Designing a minibinder against a Clostridiaceae sigma factor

A single cysteine sits among the leucines, aromatic rings and charged side chains of a helical site on our target, a sigma-70 family RNA polymerase sigma factor from Clostridiaceae. Facing it is an 88-residue minibinder with two helices and a trailing loop. All structures and binding effects here are computed predictions, and none has been measured.

The target sequence: MKEKVKNNVTKEERRQMKQKLFRWGRTVDFCRNKQREIEKLQMIIKNYLMLEKNVPFLGKKDADCFIEAKQLYEMEVNKMEEYICKEMKQYSEMERYIEQLNYDEQMFLKLRYQKGHQYDYIALNTHKSRAKCFRDHDLILDKLILICRKQKAVA

The starting binder: MSKEEEEEYEKIMDIFFDVLDVLFKLIMFVLKIIKKMGGKDGKLKKILKKLFRAAEKLHFKFFKMMSKDTKKHYKEYEEEGEEEFEED

Folding the sequences together gives this model.
């Protein structure tokens, strides 16, 4: 049997790839914002550590509430660190796929998904009609989907 | 979320953090006075409990706002993918 099962790209696969690209385009800013939130939480945790020396002056109920609050901040820092790790893994995987595209295709994705430009702006900057930009976008999506299928098959 | 909405969120979060920081400094100040008085001032302990309650309320508001912002980020990814698909 010929390995020419047509590599038909479904509408659902294109939708999922768009979501991955929106995520890819925003991952660095998302992780930077989460890192700033971690730094604020760590300063609050440091304040709670300074208060821990004074727990004996509080009743047991207030001491337990204080310890529970600190634990919540510590759990939130761990959650945010896991978010950053997960997001950076997905970003690196998408980077490996995008690097296999040619320069013009990569620039299109950067304009659309990292810089967030609308098709009108992209059309002007690439000297294409708006309709051409829509078609090129679909072709790029199909290429990425095929690259992703190949990588999963090899693994 | 627009750039203006993101900047407003960041300002609000900075204000909440600054208020929390001031509250912790006040808690530490009251605790130092209570220690100096041998731990026996009931009025100051009552004030300390009120400060803890205020910090606790701001703490939960702070977590709520962070969780809402994170969920909004993921919802925006889903909406933009759908809109773009439907344009043609």
């Amino acid at each position: 049997m010929k390995e020419k099962v047509k590599n038909n790209v479904t509408k659902e696969e294109r939708r999922q790839m768009k979501q991955k690209l929106f995520r890819w385009g925003r991952t660095v800013d998302f992780c930077r914002n989460k890192q700033r939130e971690i730094e604020k939480l760590q300063m609050i945790i440091k304040n709670y550590l300074m208060l821990e020396k004074n727990v004996p002056f509080l009743g047991k109920k207030d001491a337990d509430c204080f310890i529970e609050a600190k634990q919540l901040y510590e759990m939130e820092v761990n959650k945010m660190e896991e978010y950053i790790c997960k997001e950076m893994k997905q970003y690196s995987e998408m980077e490996r796929y995008i690097e296999q595209l040619n320069y013009d295709e990569q620039m299109f994705l950067k304009l659309r998904y990292q810089k967030g430009h609308q098709y009108d702006y992209i059309a002007l900057n690439t000297h294409k009609s708006r309709a051409k930009c829509f078609r090129d976008h679909d072709l790029i999506l199909d290429k990425l989907i095929l690259i992703c299928r190949k990588q999963k098959a090899v693994a | 979320m627009s750039k203006e909405e993101e900047e407003e969120y960041e300002k609000i979060m900075d204000i909440f953090f600054d208020v929390l920081d001031v509250l912790f400094k006040l808690i530490m100040f009251v605790l130092k006075i209570i220690k100096k008085m041998g731990g026996k001032d009931g009025k100051l302990k009552k004030i300390l409990k009120k400060l803890f309650r205020a910090a606790e309320k701001l703490h939960f508001k702070f977590f709520k706002m962070m969780s809402k912002d994170t969920k909004k980020h993921y919802k925006e990814y889903e909406e933009e993918g759908e809109e773009e698909f439907e344009e043609d």

Swaps are always made in the binder, on the current lead. Short names such as Cys65 belong to the target unless marked as the binder's.

1. What happens if we shorten glutamate 10 to aspartate, in the first helix, where it forms a salt bridge with Arg36? Predicted binding is about the same, so the starting design stays the current lead. Aspartate only grazes Asn33 and Arg36. The bridge may matter little, or new binder contacts with Arg15 and Gln19 may make up for it.

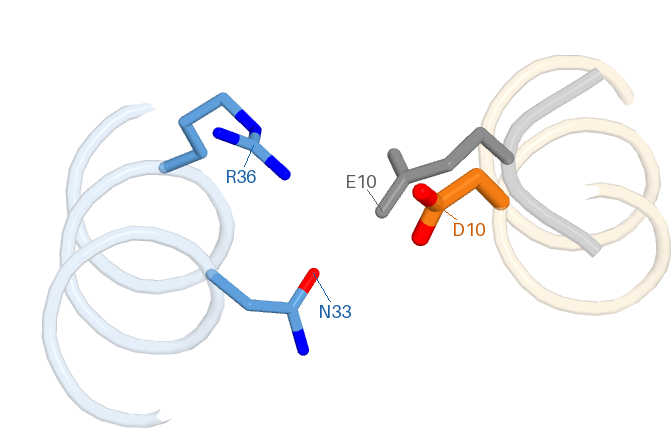
Glutamate 10 to aspartate beside Asn33 and Arg36, with the old side chain gray, the new one orange and target residues blue. These views use one predicted model apiece and draw its polar contacts as dashes; the discussion ignores those that don't recur across predictions.

2. Phenylalanine 85, in the loop, rests against Lys18. What about phenylalanine 85 to tryptophan? Binding is predicted to hold steady, and the swap is dropped. The larger ring scarcely reaches Lys18, so its extra surface apparently goes unused.

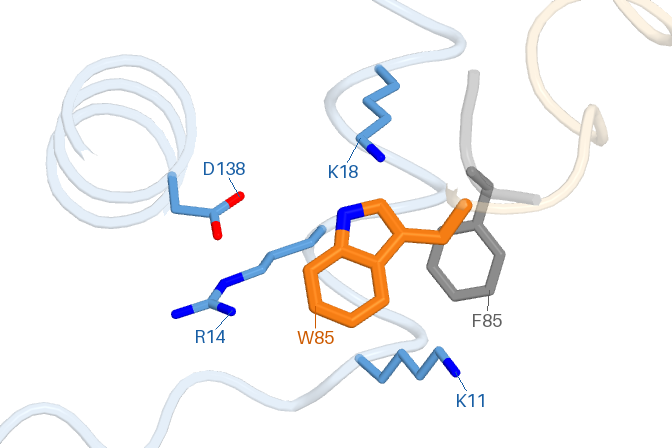
Phenylalanine 85 to tryptophan, with Lys11, Arg14, Lys18 and Asp138.

3. How do lysine 35 to glutamate, lysine 49 to glutamine and tyrosine 77 to phenylalanine fare together? Lysine 35, in the first helix, hydrogen bonds to Asn54 and touches Phe57. In the second, lysine 49 pairs with Asp62, and the tyrosine meets Phe22 and Arg23. The prediction hardly moves, and none is kept. Glutamate retains Phe57, glutamine nearly leaves Asp62, and phenylalanine adds Arg26 to the tyrosine's partners. Neither lysine's polar bond seems essential.

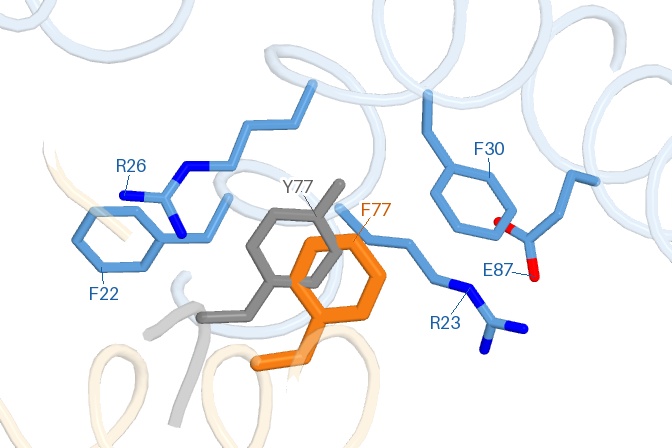
Tyrosine 77 to phenylalanine among Phe22, Arg23, Arg26, Phe30 and Glu87.

4. What comes of lysine 35 to leucine, phenylalanine 52 to methionine and histidine 59 to phenylalanine? Lysine meets Asn54 and Phe57; along the second helix, phenylalanine covers Leu58 and Phe66, while histidine touches Ala69 and Leu72 and hydrogen bonds to Tyr73. Predicted binding is level, leaving the current lead in place. Leucine keeps both neighbors, methionine keeps only Phe66, and the new ring meets Leu41, Leu72 and Tyr73. Added nonpolar contact may just offset two lost hydrogen bonds.

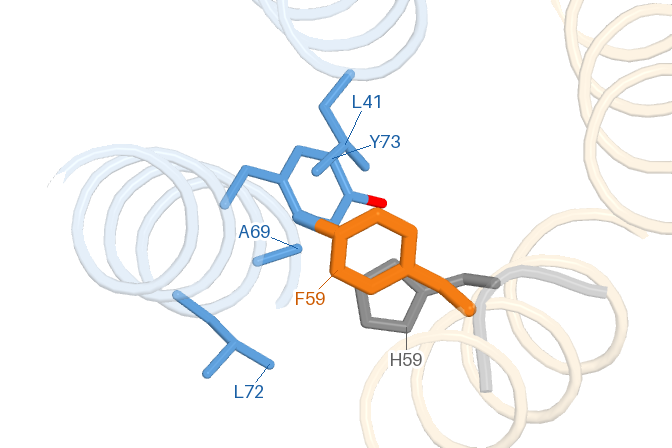
Histidine 59 to phenylalanine, with Leu41, Ala69, Leu72 and Tyr73.

5. Where do phenylalanine 24 to arginine, phenylalanine 63 to arginine and glutamate 87 to valine take us? The first ring lies against Ile44, Asn47, Tyr48 and Leu51, the second against Leu72, Tyr73 and Glu76, and the loop glutamate against Phe134. This design is predicted to diminish binding sharply and is discarded. No reliable bound arrangement emerges. Putting two charges on largely nonpolar surfaces is a plausible cause, though no swap is tested alone.

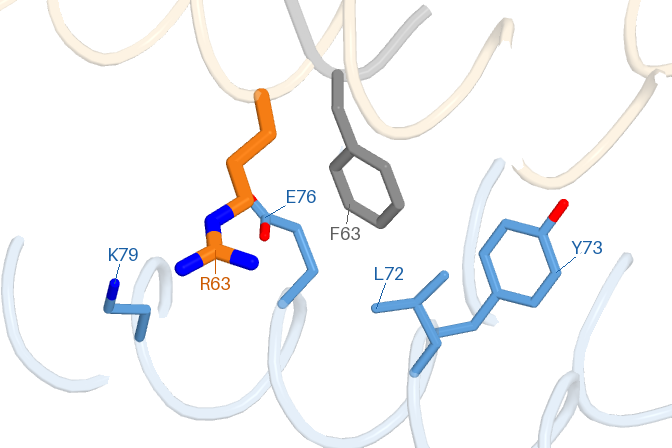
Phenylalanine 63 to arginine, with Leu72, Tyr73, Glu76 and Lys79.

6. And phenylalanine 63 to histidine, with glycine 81 to histidine and phenylalanine 85 to alanine in the loop? Position 63 faces Leu72, Tyr73 and Glu76, glycine skims Phe22, and position 85 meets Lys18. Predicted binding is essentially unchanged, so we keep none. Both histidines make only faint contact, and alanine makes nothing lasting. New bonds from the binder's Met1 and Glu6 to Arg26 may compensate.

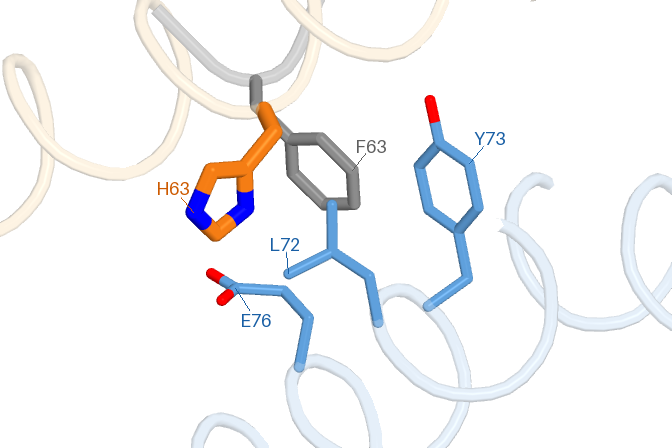
Phenylalanine 63 to histidine beside Leu72, Tyr73 and Glu76.

7. What follows from tyrosine 74 to lysine, glutamate 78 to aspartate and glutamate 84 to arginine? Late in the second helix, the tyrosine hydrogen bonds to Glu87 and glutamate 78 brushes Gln19; the loop's glutamate 84 has no regular partner. The design is predicted to bind much as before and is set aside. Lysine lies against Tyr83 and aspartate bridges to Arg23, but arginine approaches the equally positive Arg26. Attraction and repulsion may cancel.

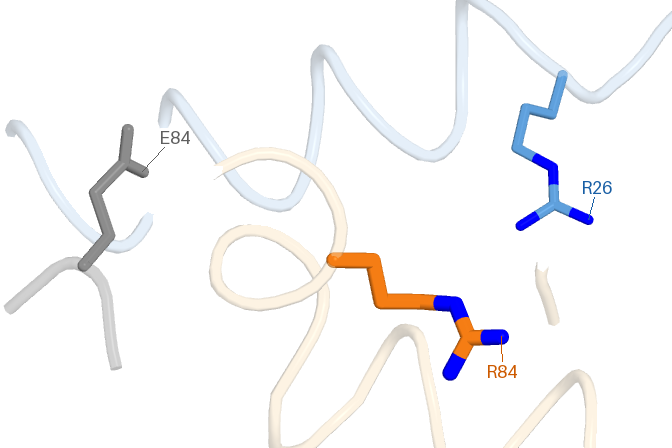
Glutamate 84 to arginine near Arg26, with the old binder laid onto the new pose.

8. Threonine 70, in the second helix, hydrogen bonds to Lys34. What does threonine 70 to tyrosine do? It leaves predicted binding about where it was and is not retained. The ring reaches Phe30 and Tyr83, but the hydrogen bond goes, as does the contact between the binder's Phe60 and Leu72. It looks like an even trade.

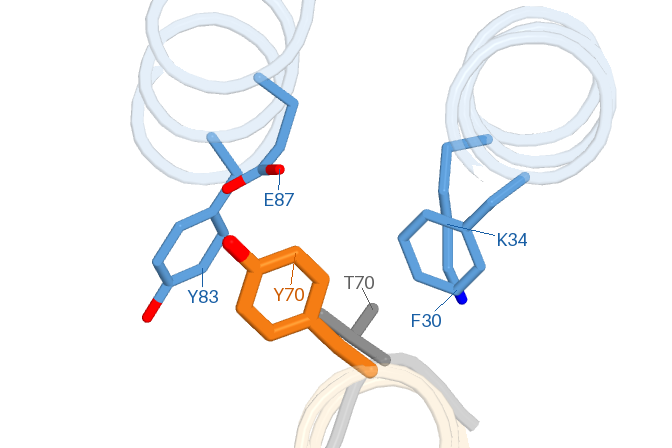
Threonine 70 to tyrosine, with Phe30, Lys34, Tyr83 and Glu87.

9. What of glutamate 56 to phenylalanine, glycine 81 to glutamate and glutamate 84 to methionine? Position 56, in the second helix, just reaches Cys65, the glycine skims Phe22, and position 84 is unengaged. No real change in binding is predicted, and the current lead stands. Phenylalanine finds Ala69, glutamate finds Gln19, and methionine meets Phe22, Arg112 and Tyr113. The contacts do not explain why this brings no gain.

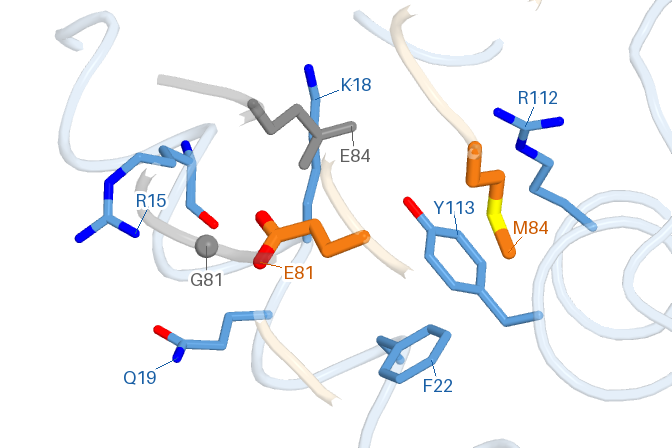
Glycine 81 to glutamate and glutamate 84 to methionine near Gln19, Phe22, Arg112 and Tyr113, with the old binder overlaid on the new pose.

10. Returning to the threonine that bonds to Lys34, what about threonine 70 to valine? This swap is predicted to boost binding and gives us a new current lead. Valine settles against Met80 and Tyr83, and the binder's Phe52 gains Leu51, although its Lys35 loses the bond to Asn54 and its Phe60 leaves Leu72. Valine is threonine with a methyl in place of the hydroxyl. Since tyrosine brought no gain, compact nonpolar shape seems to be what suits this spot.

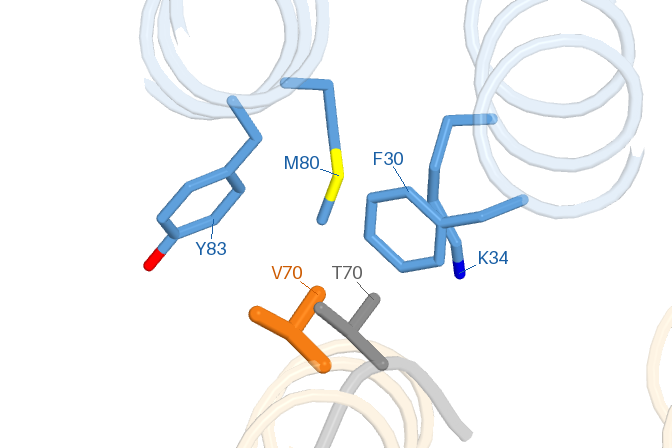
Threonine 70 to valine among Phe30, Lys34, Met80 and Tyr83.

11. How does the binder take phenylalanine 17 to tryptophan, lysine 35 to valine and methionine 66 to glutamine? In the first helix, the ring touches Lys40 and Ile44 and the lysine touches Phe57; in the second, methionine meets Glu37, Leu41 and Glu76. The trio is predicted to diminish binding greatly, so it is dropped. The complex has no trustworthy arrangement to inspect. Crowding at 17 or a polar amide beside Leu41 could be responsible.

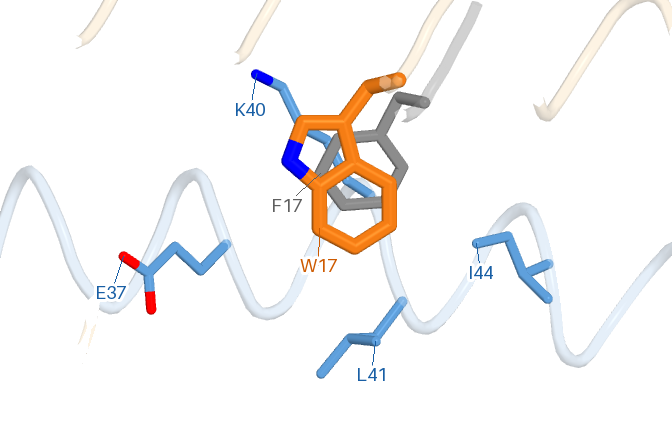
Phenylalanine 17 to tryptophan, with Glu37, Lys40, Leu41 and Ile44.

12. What should we expect from glutamate 10 to phenylalanine, tyrosine 77 to tryptophan and glutamate 87 to aspartate? Glutamate 10 now only grazes Asn33 and Arg36, the tyrosine touches Phe22 and Arg23 and bonds to Glu87, and the binder's glutamate 87 brushes Ala131. Together they are predicted to boost binding, and all enter the current lead. Phenylalanine spreads over Asn33, Arg36 and Glu37, tryptophan meets Gln19 and Arg23, and aspartate has no lasting partner. Broad rings can cover the carbon stems of polar side chains, which may explain the shared gain.

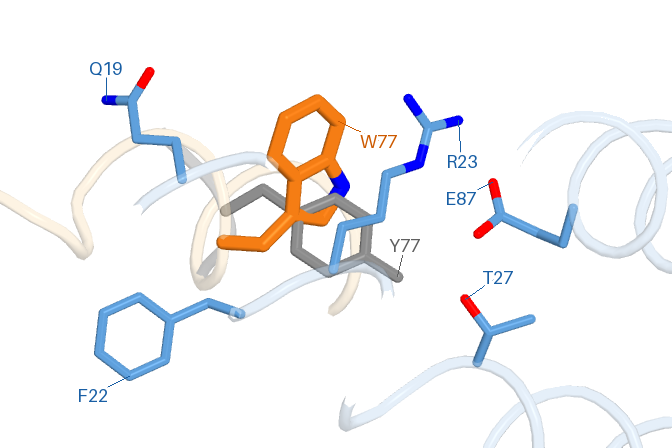
Tyrosine 77 to tryptophan, with Gln19, Phe22, Arg23, Thr27 and Glu87.

13. What results from valine 19 to isoleucine, lysine 35 to glutamate and tyrosine 74 to isoleucine? The first-helix valine has no regular target contact, lysine touches Phe57, and tyrosine lies against Tyr83 and bonds to Glu87. The combination is predicted to diminish binding steeply and is abandoned. Position 19 stays unengaged, glutamate scarcely meets Asn54 and Phe57, and isoleucine 74 keeps only Tyr83. The binder also loses contacts with Glu37, Leu51 and Leu72, hinting at wider loosening. Glutamate 35 was tolerated in design 3, so the cause is unclear.

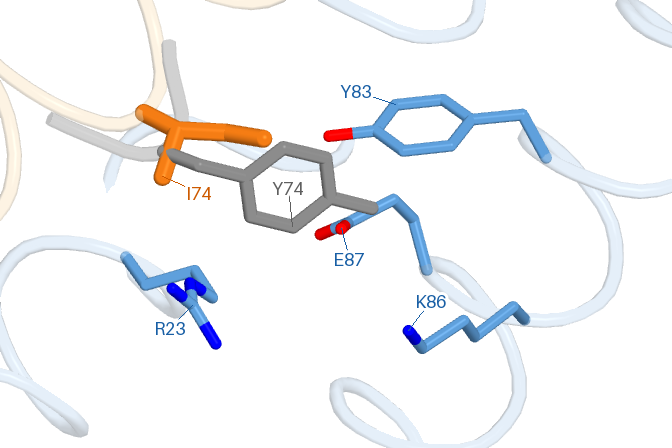
Tyrosine 74 to isoleucine, with Arg23, Tyr83, Lys86 and Glu87.

14. What about phenylalanine 24 to leucine, isoleucine 27 to methionine and glutamate 56 to leucine? In the first helix, the ring now meets Asn47 and Leu51 and isoleucine meets Leu51 and Phe66; glutamate has no steady partner. This set is predicted to boost binding and becomes the current lead. The binder shifts on the target. Leucine 24 fits against Ile44, Asn47 and Tyr48, while the other two lightly touch Tyr48, and the binder's Phe17 trades Ile44 for Glu37 and Leu41. The new seating may matter more than any one side chain.

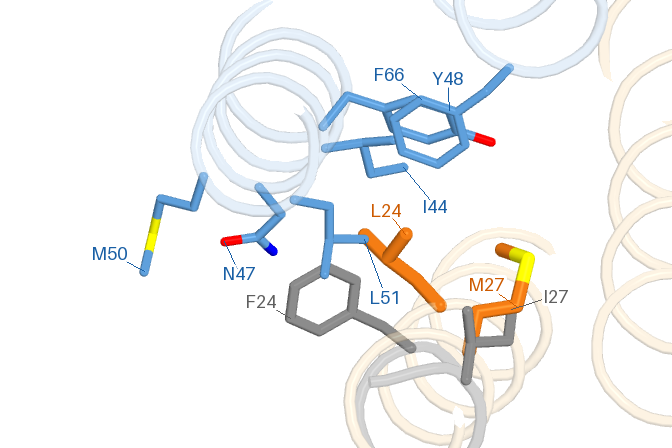
Phenylalanine 24 to leucine and isoleucine 27 to methionine near Ile44, Asn47, Tyr48, Met50, Leu51 and Phe66.

15. Along the second helix, how do histidine 59 to asparagine, serine 67 to lysine and tyrosine 74 to isoleucine turn out? Histidine hydrogen bonds to Tyr48 and Tyr73, serine to Glu76 and Lys79, and tyrosine to Glu87 while touching Phe30 and Tyr83. The design is predicted to boost binding, and we carry all three forward. Asparagine keeps both hydrogen bonds with less bulk, lysine lies along Glu76, and isoleucine holds Tyr83. The binder's Met27 gains Phe66 and its Leu56 closes on Tyr48, suggesting a snugger fit. Isoleucine 74 also featured in design 13, so its effect cannot be read apart from its company.

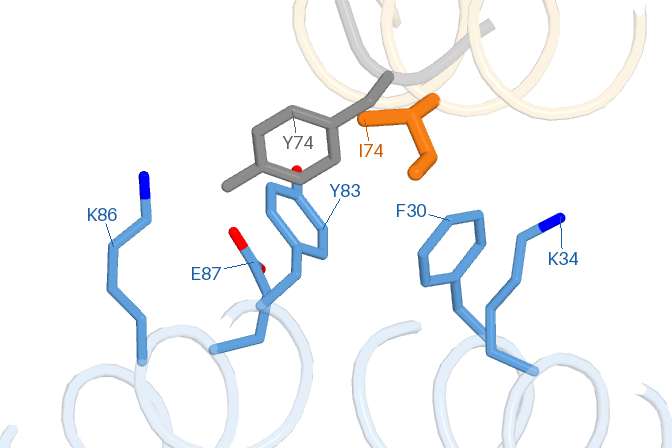
Tyrosine 74 to isoleucine among Phe30, Lys34, Tyr83, Lys86 and Glu87.

16. What do methionine 28 to lysine, glutamate 82 to lysine and phenylalanine 85 to alanine bring? The first-helix methionine covers Leu51; in the loop, glutamate skims Arg15 and phenylalanine meets Phe22. They are predicted to diminish binding heavily, and the current lead stays. Lysine 28 merely brushes Met50, lysine 82 meets Gln19, and alanine moves to Arg15, Lys18 and Gln19. The binder's Phe17 also loses Glu37 and Leu41. Replacing Leu51's nonpolar partner with a charge is a likely contributor, though unproven.

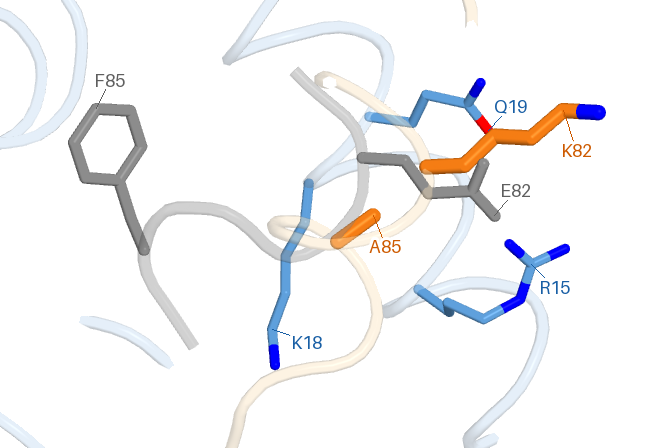
Glutamate 82 to lysine and phenylalanine 85 to alanine near Arg15, Lys18 and Gln19, with the old binder superposed on the new pose.

17. How about methionine 13 to lysine, lysine 35 to leucine and phenylalanine 63 to tyrosine? Methionine, in the first helix, touches Glu37; lysine bonds to Asn54 beside Phe57; the ring meets Leu41, Leu72, Tyr73 and Glu76. These swaps are predicted to diminish binding by a wide margin and are left behind. Lysine 13 hardly reaches Glu37, leucine loses the hydrogen bond, and tyrosine bonds to Leu72's backbone but gives up Leu41. The binder's Lys67 also nears the like-charged Lys79. Leucine 35 was tolerated in design 4, which tentatively points to the other two swaps.

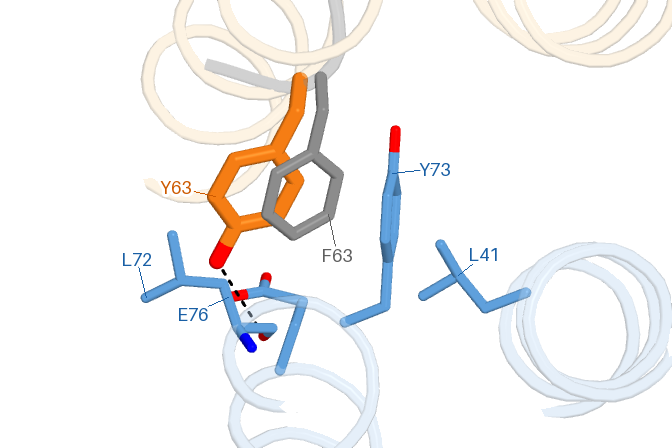
Phenylalanine 63 to tyrosine, with Leu41, Leu72, Tyr73 and Glu76.

The best overall is design 15, which carries the swaps of designs 10, 12 and 14 along with its own. It is predicted to bind far better than the start, with a confidently modelled interface.

Its sequence: MSKEEEEEYFKIMDIFFDVLDVLLKLMMFVLKIIKKMGGKDGKLKKILKKLFRAALKLNFKFFKMMKKDVKKHIKEWEEEGEEEFEDD

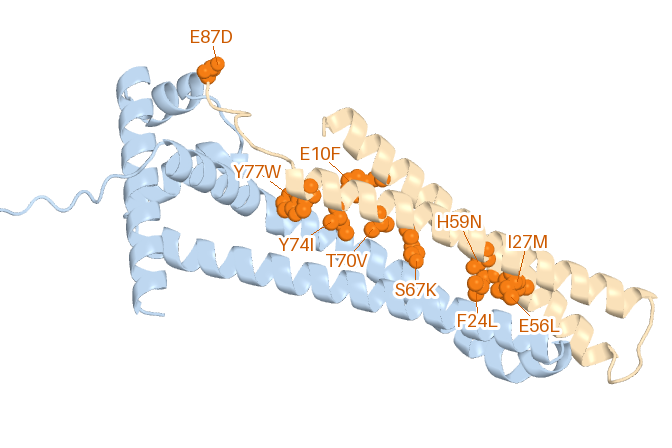
The whole final complex, with the target pale blue, the binder pale orange and side chains that differ from the start as orange spheres.

So what does this target want? The predictions favor a nonpolar face across both binder helices. In the first, Phe17, Leu24, Met27, Met28 and Leu31 cover the target from Leu41 to Leu58, along with Phe66. In the second, the binder's Phe52, Leu56, Phe60, Phe63 and Met66 meet the target's Leu41, Tyr48, Leu58, Phe66 and Leu72. Within that face, a small polar side chain at 59 can hydrogen bond to both Tyr48 and Tyr73, while the binder's Asp14 and Arg53 pair with Lys40 and Asp62 at the edges.

The predictions also favor aromatic rings at binder positions 10 and 77, with tryptophan 77 reaching Arg23, Arg26, Phe30 and Tyr83. Valine at 70 is the only gain traced to a single swap, although it has no steady target contact in the final model. Extra loop contacts bring little predicted benefit. The predictions lean against positive charges at 13, 24, 28 and 63, a larger ring at 17, glutamine at 66 and tyrosine at 63, but each of those warnings comes from swaps made in groups.